# Designing a minibinder against a bacterial inositol-phosphate phosphatase

The target is a bacterial inositol-phosphate phosphatase, possibly a single domain of the enzyme.

Target sequence: MHDYQHSVVSLALCYQDEIVMGIVYNPFHEEIFSAIKGKGSFLNGQPIKVSKAEKLSDTIIGLGTGKRELADENFARFRRVFGACQDVRRIGSAALELAYTACGRQDGYFEIYLNPWDYAAGMLLVQEAGGIVTDFAGNPLNPREGGSVVGTNGNIHGELLKLL

Starting binder, 63 residues: MEFYASDSDGLVVVVDLGAENLEFSDEDYQKIEDVISRHLKGYPGQSEKIFEVVKEILKEAFQ

A model of the two together, with the target as the first chain:
């Protein structure tokens, strides 16, 4: 393992197939992202909202590199997205990518496959900050199952889905 | 009800809580605390901080 890997912790409470609480915490930066269903999203106690970008061409999109056996599919998506958006980033933690989308530091994020324990907290954070999270087909996620994940500020969700 | 915990080092813990109607017992909180402690083992003092945040959030939201 390389020296620069950061331990980002993702905590979520699943009640009756819904995520009702989510926390994403990076002890290195001391940033606590939190959400309760119906109560909004917060960073260190301060309310946060997704970005207001309306055109995909004006966006910063986070990239999930995925599993190595799926790399060809995922890199084809990177190529299409990079050709349409303003720029791309890779933070390296799905939970943190979704938390940064929730607070407007980026406008969207996608990943070809995540397990529920990787996306659940981040999904609630994005949703409670006014964004949208779906699989690549545009369907709601089932928090008991893994699958593809795309989270955005909502405004650009449809445009991004067309490239995935 | 399940409590999901994961970290970027690959530790995954899923814990069943006995809570019904989003009312949490001392045993439920102990399970949550134990999971948090496992994920923050290398960061002294931080597991207690995060556990207190979780308790405050659950109390405020579901009391």
């Amino acid at each position: 393992m390389h020296d620069y890997q950061h331990s980002v912790v993702s905590l979520a409470l699943c009640y009756q197939d819904e995520i009702v609480m989510g926390i994403v915490y990076n002890p290195f930066h001391e940033e606590i992202f939190s959400a309760i269903k119906g109560k909004g999203s917060f960073l260190n106690g301060q309310p946060i909202k997704v970005s207001k970008a309306e055109k995909l061409s004006d966006t910063i999109i986070g990239l999930g590199t995925g599993k190595r056996e799926l790399a060809d599919e995922n890199f084809a998506r990177f190529r299409r997205v990079f050709g349409a958006c303003q720029d791309v980033r890779r933070i390296g933690s799905a939970a943190l990518e979704l938390a940064y989308t929730a607070c407007g530091r980026q406008d969207g994020y996608f990943e070809i496959y995540l397990n529920p324990w990787d996306y659940a907290a981040g999904m609630l954070l994005v949703q409670e900050a006014g964004g949208i999270v779906t699989d690549f087909a545009g369907n709601p996620l089932n928090p008991r199952e893994g699958g593809s994940v795309v989270g955005t500020n909502g405004n650009i969700h449809g445009e991004l889905l067309k490239l995935l | 009800m399940e409590f999901y915990a994961s970290d970027s080092d690959g530790l995954v813990v899923v814990v069943d809580l006995g809570a019904e109607n989003l009312e949490f017992s001392d045993e439920d909180y102990q399970k949550i605390e134990d999971v948090i402690s496992r994920h923050l083992k290398g960061y002294p003092g931080q597991s207690e901080k995060i556990f207190e945040v979780v308790k405050e959030i659950l109390k405020e939201a579901f009391q």

The site is a largely hydrophobic sheet surface that includes target V9, L11, L13, M21, I23, Y25, I32 and I36, with target W117 in a nearby helix. The binder's first strand pairs with the edge of this sheet, and its two helices lie across the face. Every structure and outcome discussed here is a computational prediction, and none is a measurement.

Each variant is built on, and compared with, the best design so far, called the template. Residues belong to the binder unless marked as the target's.

## 1. Q46F

Q46, in helix 2, rests against target Y25 and forms a hydrogen bond with it. With phenylalanine here, the variant ranks worse.

F46 touches target Y25 and P27, but the hydrogen bond disappears, as does the contact between Y43 and target P27. A rigid ring may be too bulky for this edge of the site.

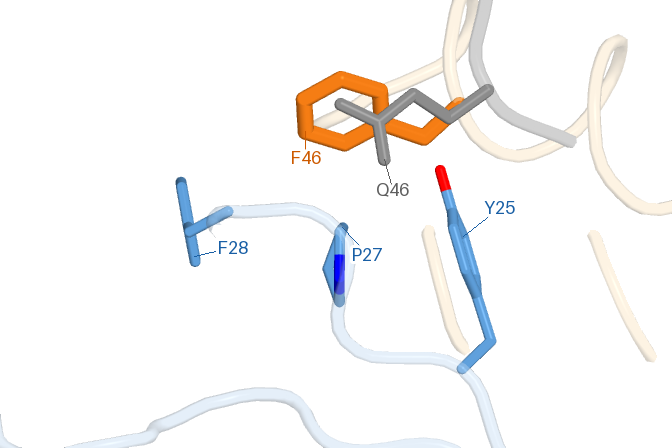
Q46F beside target Y25, P27 and F28, with the old side chain gray, the new one orange and target residues blue. These views use one predicted model apiece and draw its polar contacts as dashes; the description keeps to bonds found in a majority of the models.

## 2. I57F and L58F

In helix 2, I57 contacts target I23 and I36, while L58 contacts target M21. Making both aromatic is predicted to be strongly deleterious.

F57 reaches target M21, I23, S34 and I36, and F58 reaches target L13 and M21, but F62 loses target I36. The rings probably crowd the helix, so touching more residues need not mean a better fit.

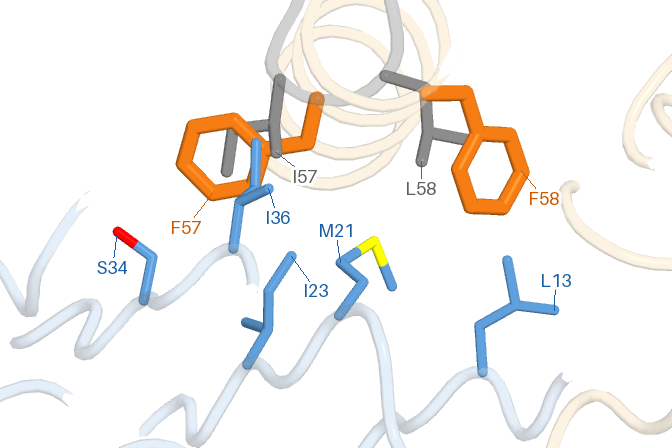
I57F and L58F with target L13, M21, I23, S34 and I36.

## 3. E2F and F62L

E2, in strand 1, pairs its backbone with target C14 and forms a salt bridge with target R144. F62, near the end of helix 2, lies against target V20 and I36. Computed binding goes down sharply.

F2 keeps the backbone pairing and leans on target R144, but cannot complement its charge. L62 meets target L13 in place of its former partners. Either the lost salt bridge or the altered helix contacts could be responsible.

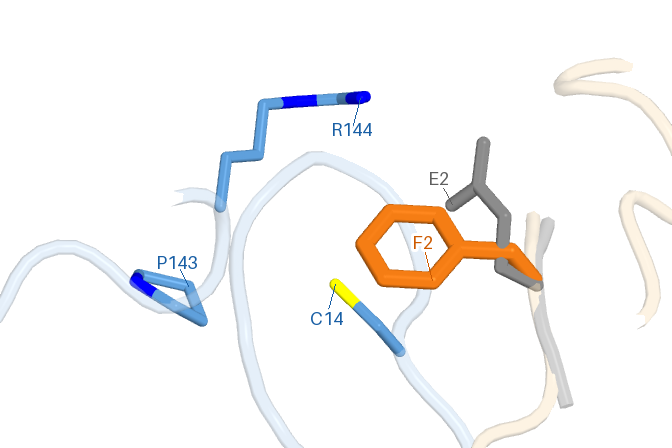
E2F with target C14, P143 and R144.

## 4. L22P and F62A

L22 contacts target Y15 from a loop, and F62 covers target V20 and I36. This pair of substitutions ranks far worse than the template.

Neither P22 nor A62 holds a steady contact. I57 gains target M21, and E60 gains target I36 and a salt bridge to target K39, but these apparently cannot make up for removing two large hydrophobic side chains.

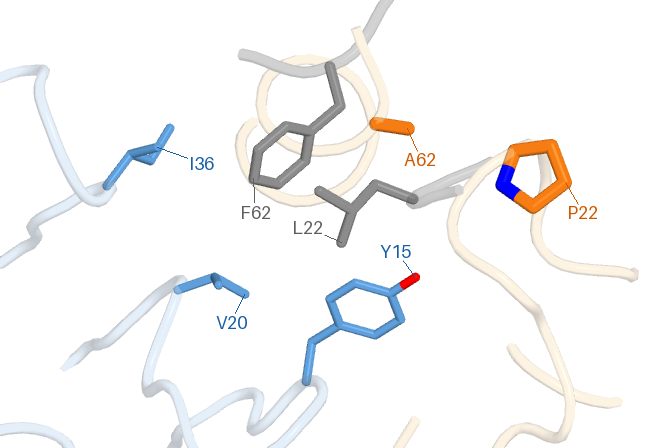
F62A and L22P with target Y15, V20 and I36.

## 5. L40A and Q46M

L40, in helix 1, spans target V9 and Y25, and Q46 hydrogen-bonds to the same tyrosine. By the score, the variant is far inferior.

A40 no longer reaches the target, and M46 touches target Y25 and P27 without the hydrogen bond. I50 also loses target I32, and L58 loses target M21. A cavity left by the leucine is a plausible cause, although its effect is not isolated.

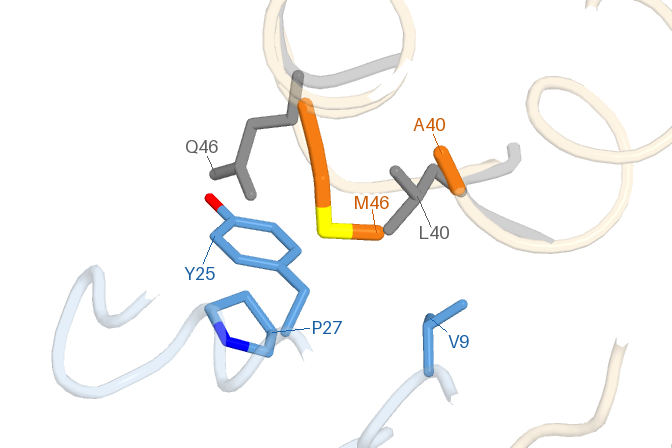
Q46M and L40A with target V9, Y25 and P27.

## 6. L40M and I57Q

L40 sits against target V9 and Y25, and I57 against target I23 and I36. The two substitutions together are predicted to be highly deleterious.

M40 retains only target Y25. Q57 exchanges target I23 for target M21, and F62 shifts from target I36 to target L13. Placing a polar amide on a hydrophobic surface is likely to be costly, and methionine may also fill leucine's space poorly.

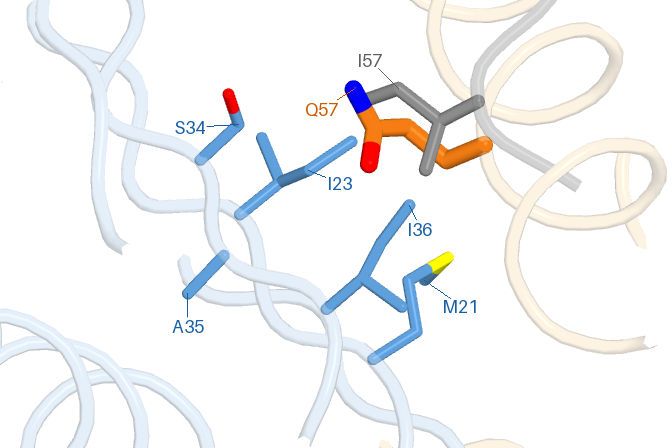
I57Q with target M21, I23, S34, A35 and I36.

## 7. F62I

Here F62, the partner of target V20 and I36, changes alone. The result is a large drop in computed binding.

I62 only grazes target L13, while I57 picks up target M21 and E60 picks up target I36. Hydrophobicity alone seems insufficient at position 62, where a short, branched side chain lacks the reach and flat face of a ring.

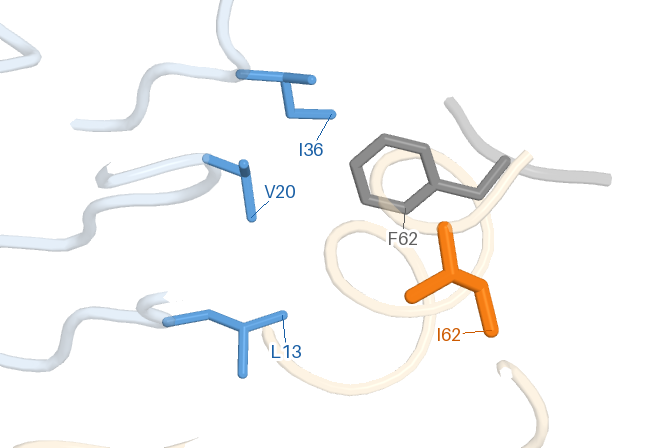
F62I with target L13, V20 and I36.

## 8. F62Y

This substitution adds a hydroxyl to the ring that lies on target V20 and I36. The variant ranks better and becomes the template.

Y62 stays against target I36 and forms a hydrogen bond to the backbone of target V20. Along helix 2, K49, I57 and L58 gain contacts with target I32, M21 and L13, respectively. Tyrosine probably helps by preserving the aromatic fit while adding a directional bond that seats the helix.

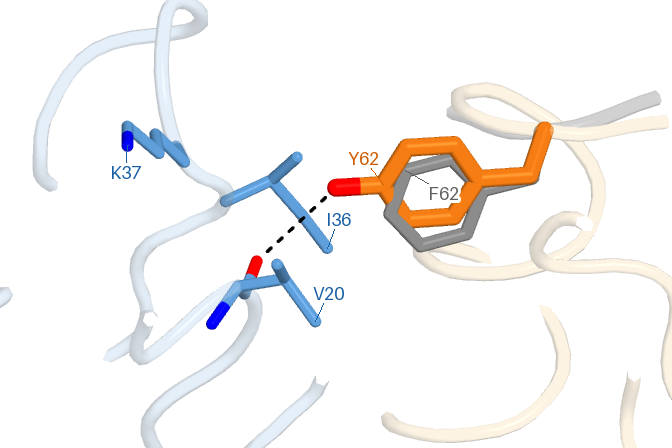
F62Y with target V20, I36 and K37.

## 9. H39R

H39, in helix 1, rests on target V9. Arginine at this position is far inferior by the score.

R39 makes no lasting contact with the target. The compact histidine ring presumably covers the valine better than a long, flexible side chain whose charge favors solvent.

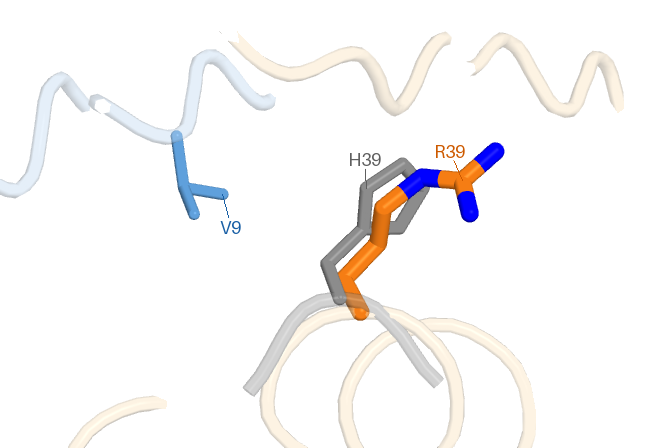
H39R with target V9.

## 10. L22V and F24H

The loop residues L22 and F24 contact target Y15 and L13, respectively. Changing both gives a variant that ranks far worse.

The prediction yields no reliable placement of the binder, so there are no new contacts to interpret. A shorter side chain at 22 and a more polar ring at 24 may each weaken the loop's hydrophobic cover.

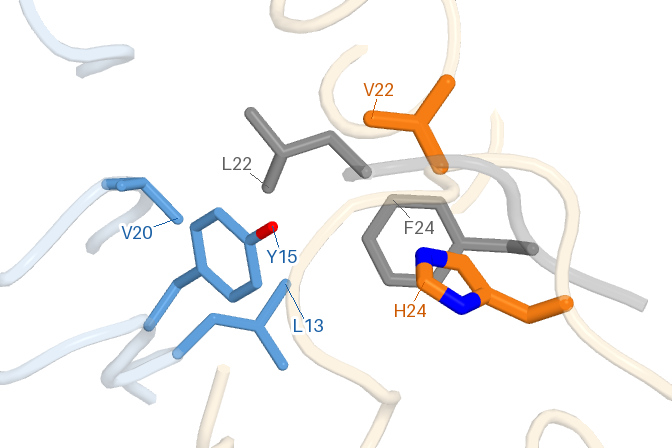
L22V and F24H, laid onto the template's pose, with target L13, Y15 and V20.

## 11. E23R and I50L

E23 is a loop residue with no stable target contact, whereas I50, in helix 2, touches target Y25 and I32. The combination is predicted to be beneficial, and both substitutions join Y62 in the template.

L50 keeps those partners and also reaches target L11, while R23 remains off the interface. Y43 gains target H6, although hydrogen bonds from S8 to target H6 and from Q46 to target Y25 are lost. Leucine's shape may fill the space better, but an effect of the charge reversal cannot be excluded.

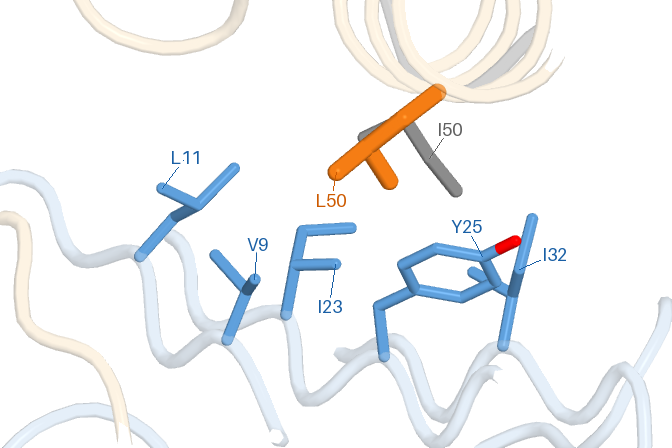
I50L with target V9, L11, I23, Y25 and I32.

## 12. V12P and N21G

V12, in strand 2, contacts target W117, and the loop residue N21 makes a backbone hydrogen bond to target Y15. Computed binding goes down steeply.

P12 still touches target W117, but G21 only brushes target Y15. The cost may lie largely in the binder's own fold, since proline disrupts strand hydrogen bonding and glycine loosens loops.

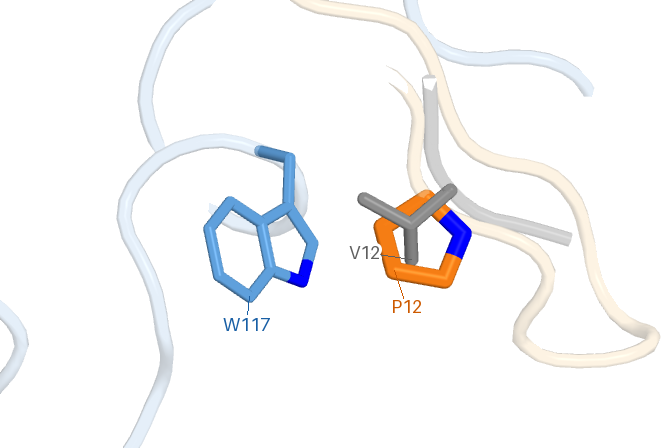
V12P with target W117.

## 13. Y62D

Y62 lies on target I36 and bonds to the backbone of target V20. With aspartate instead, the design is inferior by the score.

D62 has no steady partner. N21 and L22 also lose target Y15, and L50 loses target I32. A short, charged side chain seems unable to stand in for either the ring or its hydroxyl.

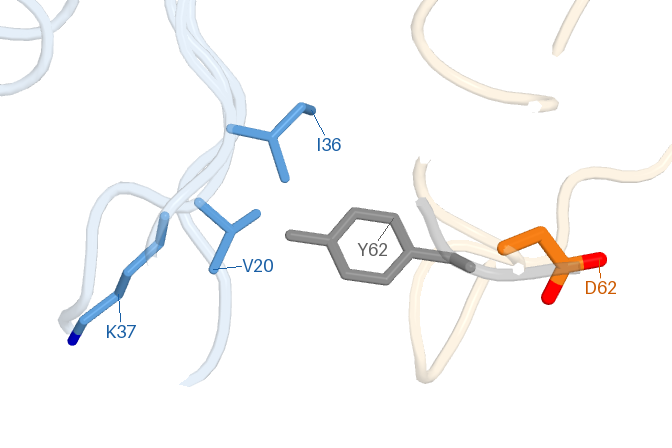
Y62D with target V20, I36 and K37.

## 14. Q46L and V53A

In the current template, Q46 touches target Y25 without a hydrogen bond, and V53, also in helix 2, touches target I32. These substitutions are predicted to be roughly neutral and are not carried forward.

L46 skims target Y25 and P27, and A53 skims target I32. L50 loses target I32, while A61 gains target K39. Both positions appear fairly tolerant, though opposing effects could be cancelling.

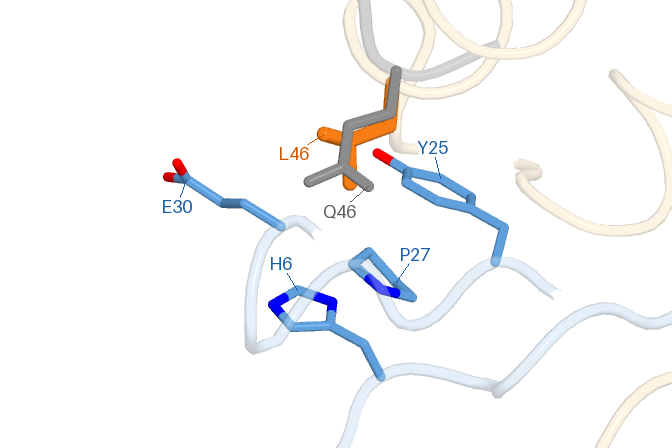
Q46L with target H6, Y25, P27 and E30.

## 15. F24Y and Y62F

F24, which contacts target L13, gains a hydroxyl, while Y62 gives up the one it directs at target V20. The variant ranks far worse.

The modelled complex is too uncertain for contacts to explain this. Phenylalanine at 62 is compatible with a defined pose in the starting design, whereas both variants that alter F24 lack one. This suggests that position 24 tolerates polar groups poorly, although it is never changed alone.

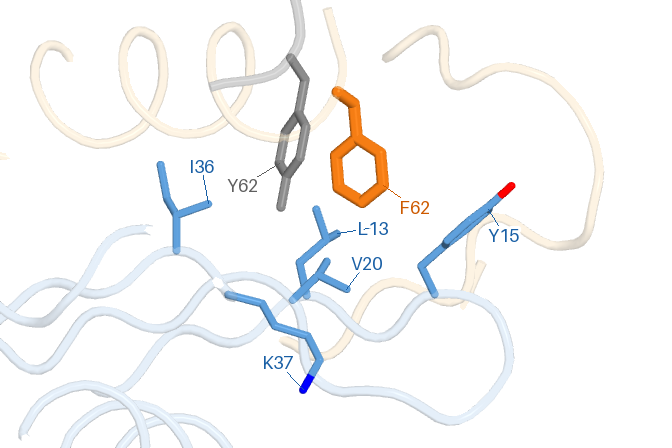
Y62F with target L13, Y15, V20, I36 and K37.

## 16. I32M and S37R

The binder's I32 and S37 lie in helix 1, and neither contacts the target consistently. Computed binding is essentially unchanged, and the template is retained.

M32 makes marginal contact with target L13, R37 finds no steady partner, and Y43 loses target H6. These positions are probably too peripheral for the substitutions to matter much.

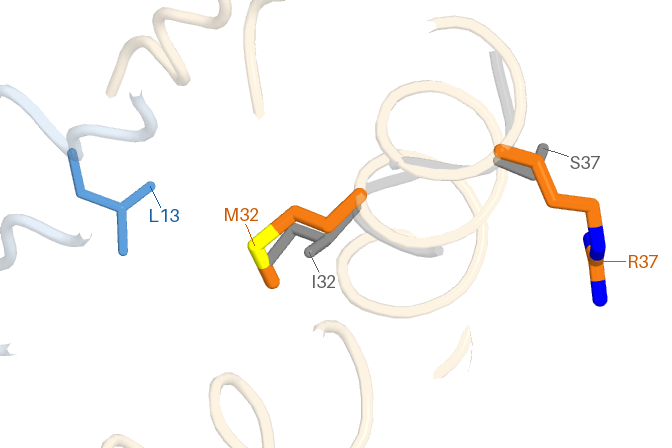
I32M and S37R with target L13.

## What the predictions favor

The best design is variant 11, which carries E23R, I50L and F62Y. It ranks far better than the starting binder, and its interface is predicted with confidence.

Final sequence: MEFYASDSDGLVVVVDLGAENLRFSDEDYQKIEDVISRHLKGYPGQSEKLFEVVKEILKEAYQ

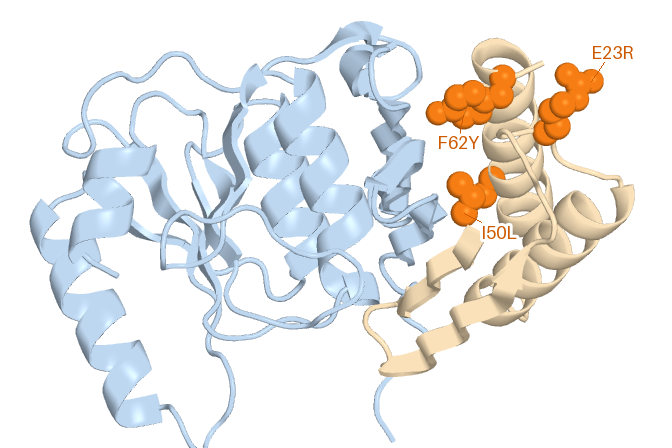
The final complex, with the target pale blue, the binder pale orange and the side chains that differ from the start as orange spheres.

The modelled interface rests on strand pairing from E2, Y4, S6 and S8 to target C14, A12, S10 and V8, with Y4, S6, V12 and V14 gathered around target W117. Most of these binder positions are never varied, so their importance is inferred from the structure.

Across the sheet, the predictions favor closely fitting aliphatic side chains at 40, 50, 57 and 58, histidine over arginine at 39, and retention of the hydrophobic loop residues L22 and F24. The clearest preference is at 62, where tyrosine both covers target I36 and bonds to the backbone of target V20.

They disfavor aliphatic or acidic residues at 62 and phenylalanine at 46. Paired substitutions argue more tentatively against rings at 57 and 58, polar groups at 24 or 57, alanine at 40, proline at 12 or 22, and loss of the salt bridge between E2 and target R144.